# Nanobody mutations against a Bacillales DUF1259 domain-containing protein

Target, a DUF1259 domain-containing protein from Bacillales: MNHGVCSVSIKRNLRVAIQGRPSRGVGMEEIMFESLDQNGIALNMAEVAILPEEVPLFTKKLVDQGIIISALHNHWIFTEPNILYIHFQSVEPPLTFAKKTAAALSVLR

Starting nanobody (numbered sequentially, not by an antibody scheme): DVQLVESGGGLVQPGGSLRLSCAASGFTSSLKAMGWFRQAPGKEREFIGAIYLDVGIIFYAVSVKGRFTISRDNSKNTLYLQMNSLRPEDTAVYYCAASRSDQVFFVEDFDYWGQGTLVTVSS

In silico complex, binder last:
Amino acid sequence: MNHGVCSVSIKRNLRVAIQGRPSRGVGMEEIMFESLDQNGIALNMAEVAILPEEVPLFTKKLVDQGIIISALHNHWIFTEPNILYIHFQSVEPPLTFAKKTAAALSVLR
Amino acid sequence: DVQLVESGGGLVQPGGSLRLSCAASGFTSSLKAMGWFRQAPGKEREFIGAIYLDVGIIFYAVSVKGRFTISRDNSKNTLYLQMNSLRPEDTAVYYCAASRSDQVFFVEDFDYWGQGTLVTVSS
């Protein structure tokens, strides 16, 4: 299934305001995979909205499980609270990656 | 030992919505995954999405993400597919599928299948 791109929704209850108005569009949590082979191994990729104070623990939880951190950056200059977006990746079964991501998310709020 | 029965198919106009149901019976405690596939005329059976029961994680095919939602009953013996913003391309027989394994995405990986329910999207 090389052309099959699948994504998972992992819900995170992050409350963000922009110009004093609630925004849910900036709180993205997306896992996807592609290049799934006959052995069940795929390229996994994720992007998660994260608070700056959450970064040390979240990254440690991911790395301890063998996941590679791909990027950490912002998409928005003006948010309250300030938010970042962390990208991470692996080559492994997609459900295994999703479970590891869920475990890492469980240490956040 | 596991039986799956789909219902809720029918004729709907473009832009409309339908909710499909899949009732599971038998030795359902052995199941690790449940999901939906569809088969359009002349095409191969296509993965729509699945829930991985032990962890509650749901995967969707990109083609339906944002339009289709998988959920299940509090009893956890009924799986639902909420289909919104339907298009003529969504016309297909929709199948419920289940597996005793949780590392499953291909048709060949699913152990149990329903008989299918026809969804037609046409003006």
């Amino acid at each position: 299934m090389n052309h099959g791109v699948c994504s998972v929704s992992i819900k995170r209850n992050l409350r963000v305001a922009i110009q004093g108005r609630p925004s849910r569009g900036v709180g993205m949590e997306e896992i996807m995979f592609e290049s799934l082979d006959q052995n069940g191994i795929a390229l996994n990729m994720a992007e998660v909205a994260i608070l700056p104070e959450e970064v040390p623990l979240f990254t440690k939880k991911l790395v301890d499980q063998g996941i590679i951190i791909s990027a950490l950056h912002n998409h928005w200059i003006f948010t309250e609270p300030n938010i970042l977006y962390i990208h991470f990746q692996s080559v492994e079964p997609p459900l295994t990656f999703a479970k590891k991501t869920a475990a890492a998310l469980s240490v956040l709020r | 030992d596991v039986q799956l029965v789909e219902s809720g198919g029918g004729l709907v106009q473009p832009g409309g919505s339908l909710r499909l149901s899949c009732a599971a019976s038998g030795f359902t405690s052995s199941l690790k995954a449940m999901g939906w596939f569809r088969q359009a005329p002349g095409k191969e059976r296509e993965f729509i999405g699945a829930i991985y029961l032990d962890v509650g994680i749901i995967f969707y095919a990109v083609s339906v993400k944002g339009r289709f939602t998988i959920s299940r009953d509090n009893s956890k013996n009924t799986l639902y597919l909420q289909m919104n913003s339907l298009r003529p391309e969504d016309t297909a027989v929709y199948y419920c599928a289940a597996s005793r394994s949780d590392q499953v995405f291909f048709v060949e990986d699913f152990d149990y299948w329903g008989q299918g329910t026809l969804v037609t999207v046409s003006s």

All structures and outcomes here were computed, not measured.

## Round 1: D102E

By the model's reckoning, D102E gave a stronger binder than the starting design, and the variant became the parent. In CDR3, both Asp102 and Glu102 lay against target Leu95 and formed a salt bridge with target Lys99. The partners were unchanged, but glutamate's extra methylene may have eased the reach to the lysine.

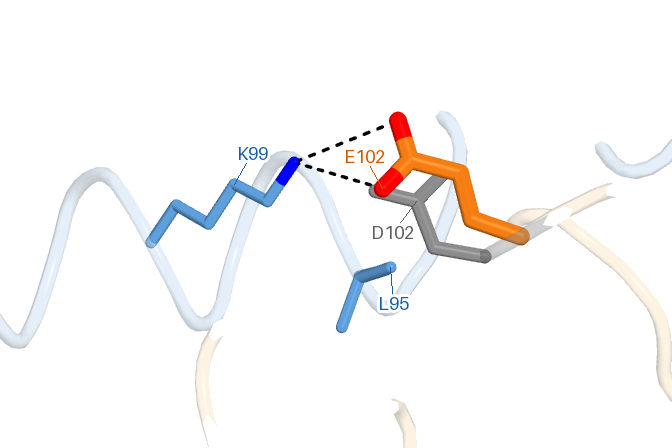
D102E beside target Leu95 and Lys99, with the old side chain gray, the new one orange and target residues blue. Only one of the repeated predictions is pictured each time, with dashes for its possible hydrogen bonds; a bond that most other predictions lack is treated as absent in the text.

## Round 2: I58H, F59V, F106S

Following I58H, F59V and F106S, the predicted complex was less stable than the parent's. The pose shifted, and in CDR2 His58 gained a backbone hydrogen bond to target Ser7. However, Val59 kept only Phe33 of Phe59's target partners Val8, Phe33, Pro94 and Ala98, and Ser106 in CDR3 made no lasting contact. Removing two aromatic rings probably cost more than the bond repaid.

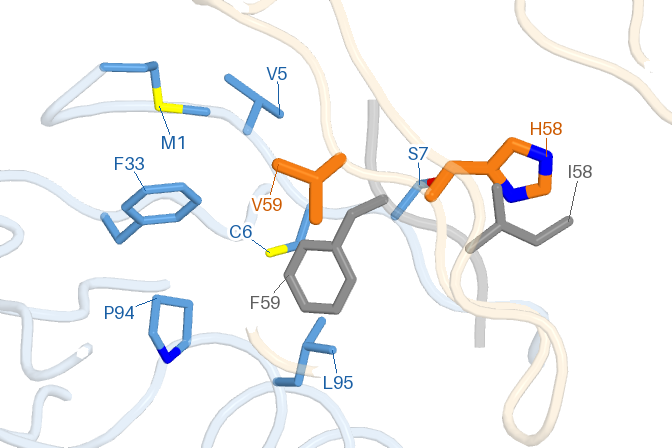
F59V and I58H near target Ser7, Phe33 and Pro94.

## Round 3: I58V

Taken alone, I58V was predicted to bind less tightly than the parent. Ile58 had only grazed target Ser7 and Val8, and the shorter valine grazed just Val8. Such faint contacts did not explain the loss.

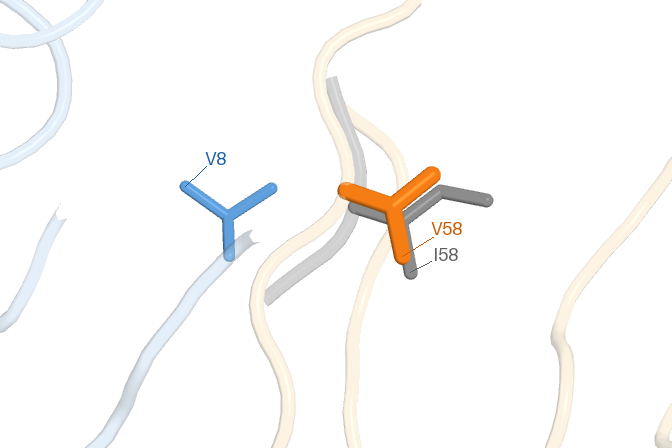
I58V beside target Val8.

## Round 4: F105Y, F106R

Once F105Y and F106R were introduced, the modelled interaction strengthened, and both were carried forward. Tyr105 kept target Leu36 and Pro94 and exchanged Phe33 for Leu95, whose backbone it hydrogen-bonded. Phe106 had rested against target Met1, Leu36, Asp37 and Gln38; Arg106 kept Leu36 and hydrogen-bonded to the Asp37 backbone. Either new bond from CDR3 could have helped.

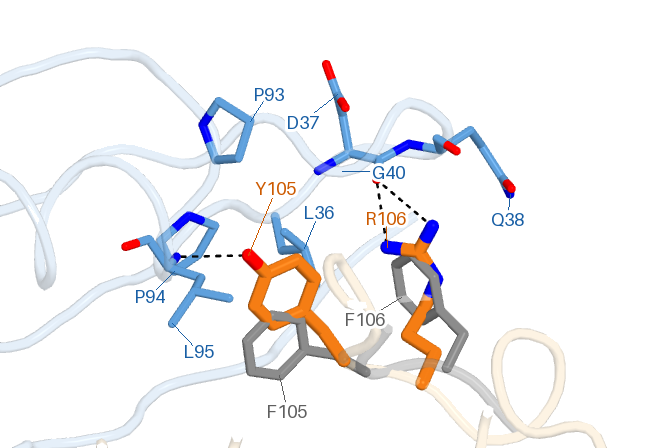
F105Y and F106R near target Leu36, Asp37, Pro94 and Leu95.

## Round 5: F59W, Y105M, R106H

The model rated the F59W, Y105M, R106H variant a far weaker binder than the parent. It could not be placed reliably, so its contacts were unknown. Methionine lacks Tyr105's hydroxyl, and tryptophan may have crowded Phe59's site around target Phe33 and Pro94.

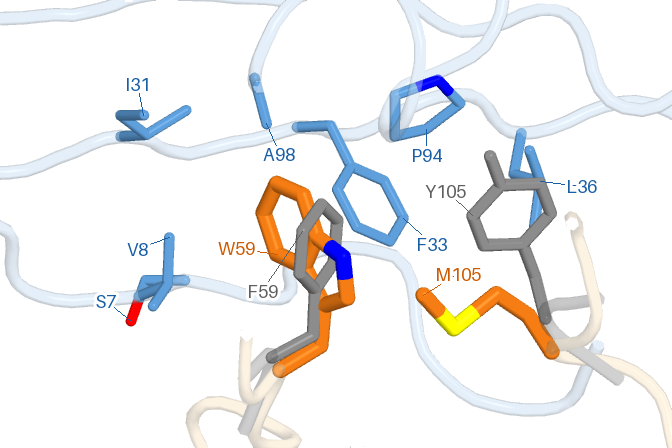
F59W and Y105M near target Phe33, Leu36 and Pro94.

## Round 6: Y52F, I57P, E102I

Following Y52F, I57P and E102I, the computed complex was far less stable, with no dependable pose. Ile102 could not form the salt bridge to target Lys99. In CDR2, Tyr52 had touched target Leu95, and proline may have distorted the backbone where Ile57 met target Leu95, Ala98 and Lys99.

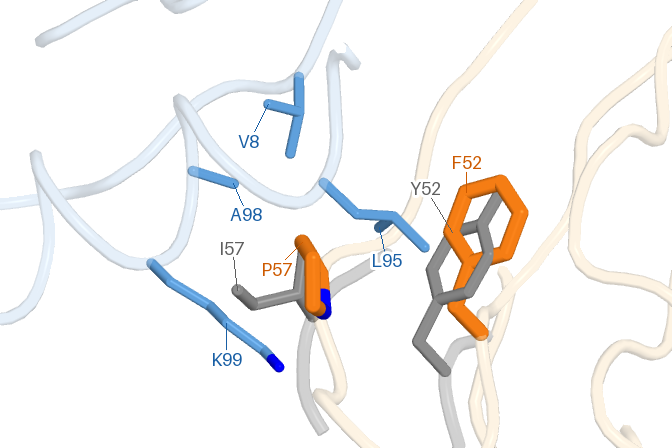
I57P and Y52F near target Leu95, Ala98 and Lys99.

## Round 7: Y52I, Y105W, R106T

Taken together, Y52I, Y105W and R106T were predicted to tighten binding, and this variant became the parent. Ile52 stayed against target Leu95. Trp105 gave up tyrosine's contact and hydrogen bond with that leucine but spanned target Met1, Phe33, Leu36 and Pro94, while Thr106 disengaged. Elsewhere, binder Tyr60 gained packing against target Val5, and contacts with target Thr96 and Ala98 were lost. The indole's broad nonpolar coverage may have outweighed the lost hydrogen bonds, though no mutation was tested alone.

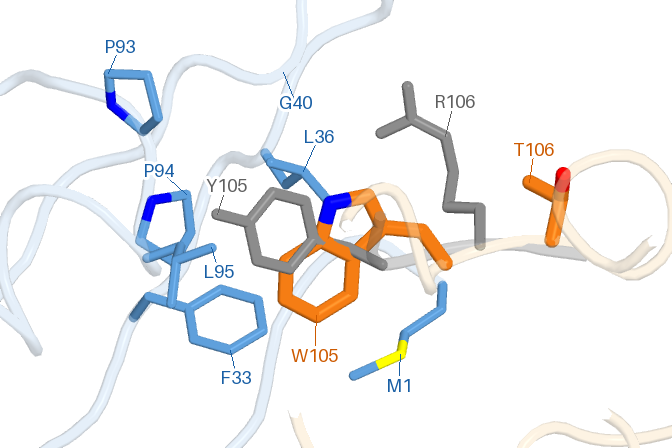
Y105W and R106T near target Met1, Phe33, Leu36 and Pro94.

## Round 8: G56A, I58N, F59S

Once G56A, I58N and F59S were introduced, the predicted interaction weakened sharply, and the pose was uncertain. In the parent, Gly56 skimmed target Ser7 and Ser9, Ile58 paired backbones with Ser7, and Phe59 nestled among target Cys6, Phe33, Pro94 and Leu95. A small, polar serine probably left that hydrophobic site unfilled.

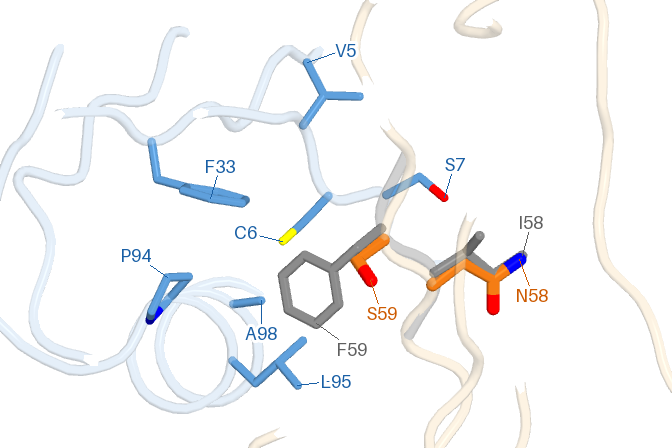
F59S and I58N near target Cys6, Ser7, Phe33 and Pro94.

## Round 9: I57Y

By the model's reckoning, I57Y made a far weaker binder than the parent. Ile57 had fitted against target Val8 and the helix bearing Leu95, Ala98 and Lys99. Tyrosine may have been too bulky there, although no trustworthy pose emerged to confirm this.

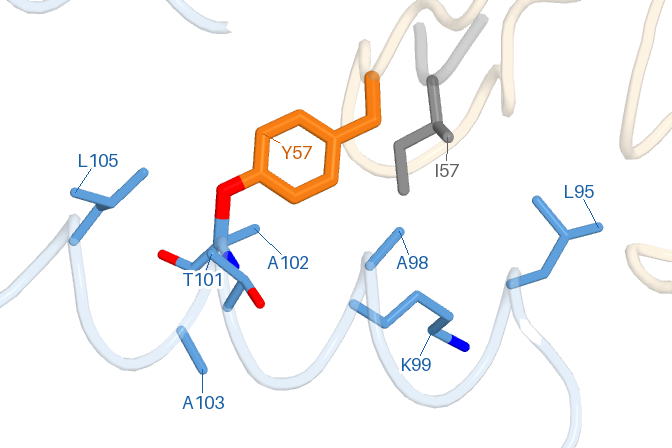
I57Y near target Leu95, Ala98, Lys99 and Ala102.

## Round 10: F59W

Following F59W, the modelled complex was far less stable. Trp59 kept target Cys6, Phe33 and Pro94 and traded Leu95 for Val5 and Ala98. Meanwhile, binder Tyr60 lost its packing against target Val5, and Trp105 lost target Leu36. The larger ring seemed to fit at the expense of other binder residues.

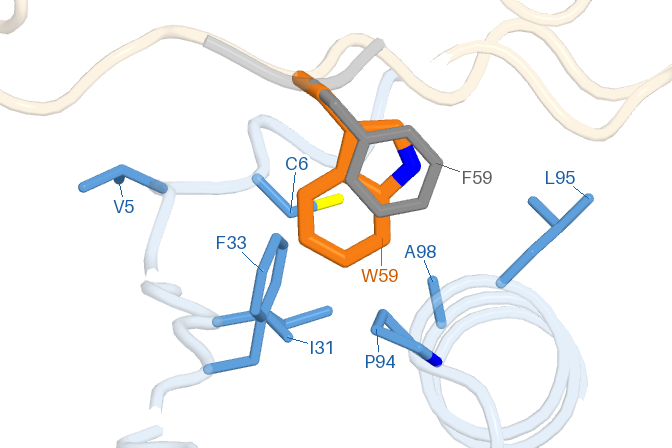
F59W among target Val5, Cys6, Phe33, Pro94 and Ala98.

## Round 11: G56L, F59D

The G56L, F59D variant was expected to bind far less tightly than the parent, and its placement was unresolved. Burying aspartate in Phe59's nonpolar site would probably be costly, and leucine may have restricted the backbone at binder position 56.

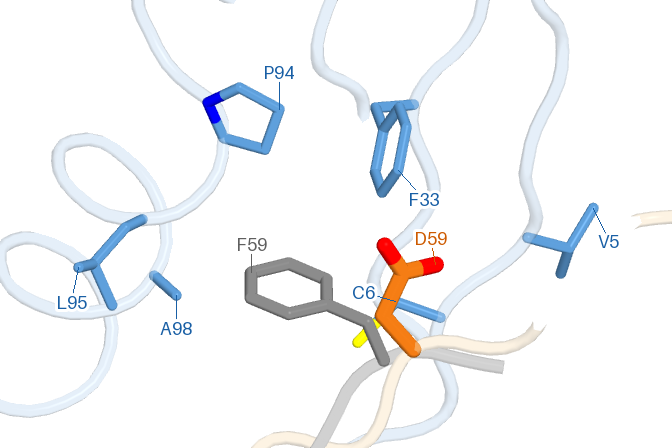
F59D near target Cys6, Phe33, Pro94 and Leu95.

## Round 12: E102V

Once E102V was introduced, the computed interaction weakened greatly. Val102 still touched target Leu95, but the salt bridge to Lys99 was gone. The pose shifted: despite some new contacts, binder Phe47, Val55 and Ile57 left target Met1, Lys99 and Leu95, respectively. The charge pair therefore appeared to help hold the nanobody in position.

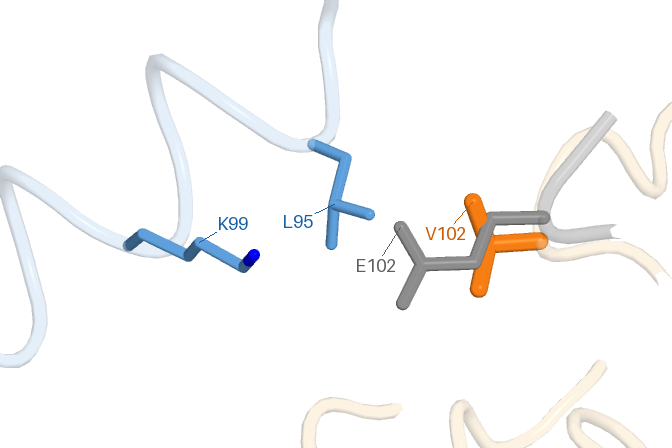
E102V beside target Leu95 and Lys99.

## Round 13: F59Y

The model judged F59Y a far weaker binder than the parent. Tyr59 added hydrogen bonds to the backbone of target Pro94 and Leu95 but lost packing against Cys6 and Pro94. The nanobody shifted, breaking the backbone bonds from its Ile58 and Tyr60 to target Ser7 and Val5. Accommodating the hydroxyl apparently pulled it off the target's strand.

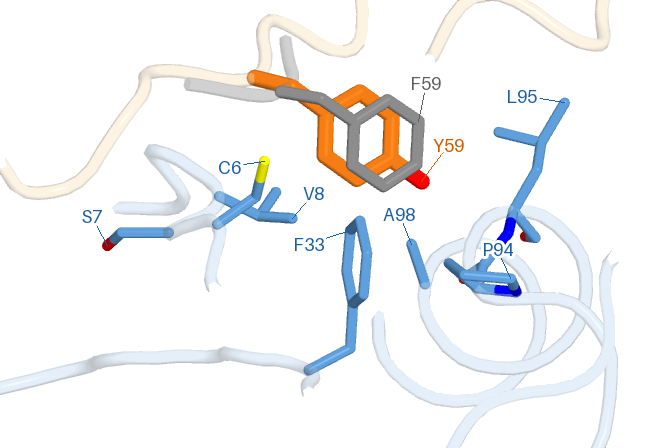
F59Y near target Ser7, Phe33, Pro94 and Leu95.

## Round 14: F59R

Following F59R, the predicted complex was far less stable, and no reliable arrangement was found. Flexible, charged arginine was presumably a poor substitute for a flat hydrophobic ring between target Cys6, Phe33, Pro94 and Leu95.

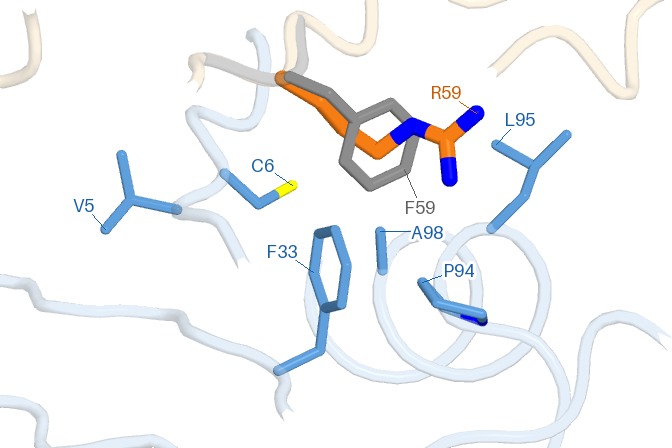
F59R laid onto the parent's pose, near target Cys6, Phe33, Pro94 and Leu95.

## Round 15: G56L, I58V, F59E

Together, G56L, I58V and F59E were predicted to loosen binding greatly. The nanobody adopted a different pose, with Leu56 against target Val8 and Glu59 against target Ile31, Met32, Phe33 and Pro94. Val58 lacked the backbone bond to target Ser7. A carboxylate probably suited these nonpolar surroundings poorly, though its effect was not isolated.

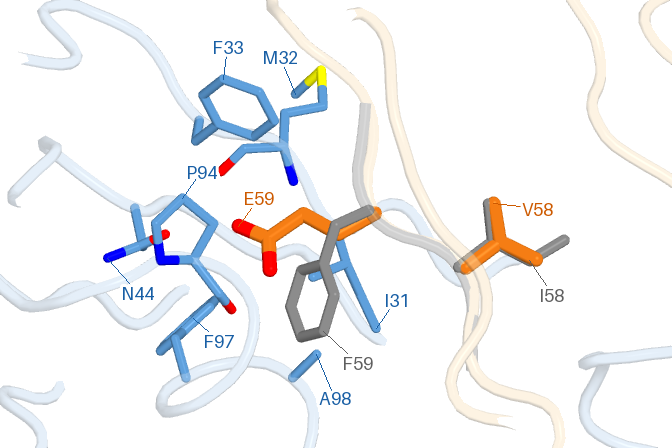
F59E and I58V near target Ile31, Met32, Phe33 and Pro94, with the parent laid onto the new pose.

## Round 16: G56D, I57P, E102Y

Once G56D, I57P and E102Y were introduced, the modelled interaction weakened drastically, leaving the pose in doubt. Tyr102 lacked the charge that paired with target Lys99, and replacing Gly56 and Ile57 may have reshaped CDR2 where it met the target's strand and helix.

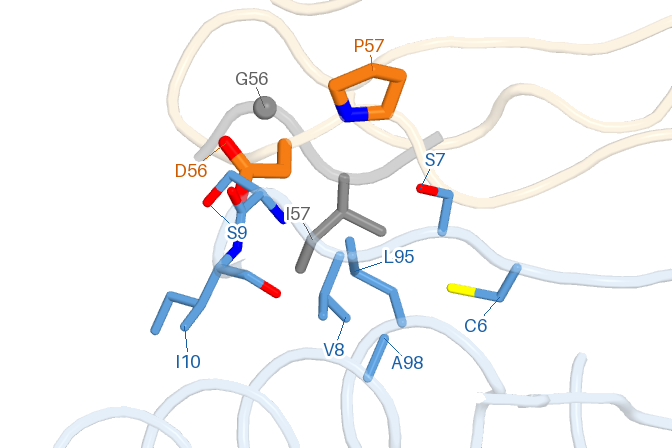
I57P and G56D laid onto the parent's pose, near target Ser7, Val8, Ser9 and Leu95.

## Final design

The best design came from round 7. It carried Y52I, D102E, F105W and F106T relative to the start and was predicted to bind far better, with a confidently modelled interface.

Final sequence: DVQLVESGGGLVQPGGSLRLSCAASGFTSSLKAMGWFRQAPGKEREFIGAIILDVGIIFYAVSVKGRFTISRDNSKNTLYLQMNSLRPEDTAVYYCAASRSEQVWTVEDFDYWGQGTLVTVSS

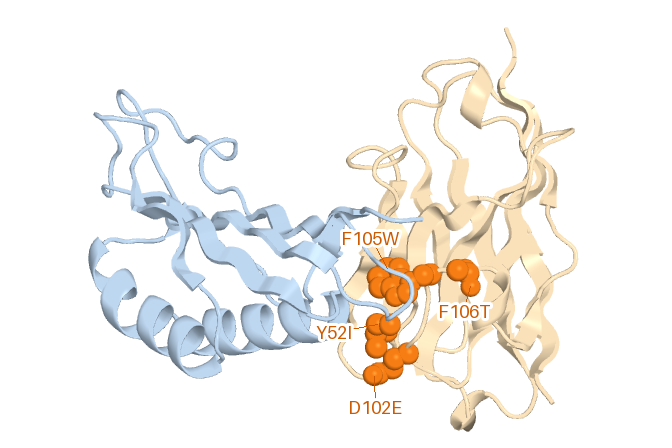
The final complex, with the target pale blue, the binder pale orange and the side chains changed from the start as orange spheres.

## What the target wants

The predictions favored phenylalanine at binder position 59, against target Cys6, Phe33, Pro94 and Leu95, and an acid at 102, preferably glutamate, for target Lys99. They also favored isoleucine at binder positions 57 and 58. Tryptophan at 105, covering target Met1, Phe33, Leu36 and Pro94, succeeded as part of a combination in which binder position 106 needed no steady contact.

Around this core, the best model paired the backbones of binder Ile58 and Tyr60 with target Ser7 and Val5, and bridged framework Lys65 to target Glu30. The predictions argued against disturbing that backbone pairing, removing the charge at 102, or placing tyrosine at 57. Proline at 57 also fared badly, though only in combinations. Above all, they disfavored replacing Phe59, even with another aromatic residue.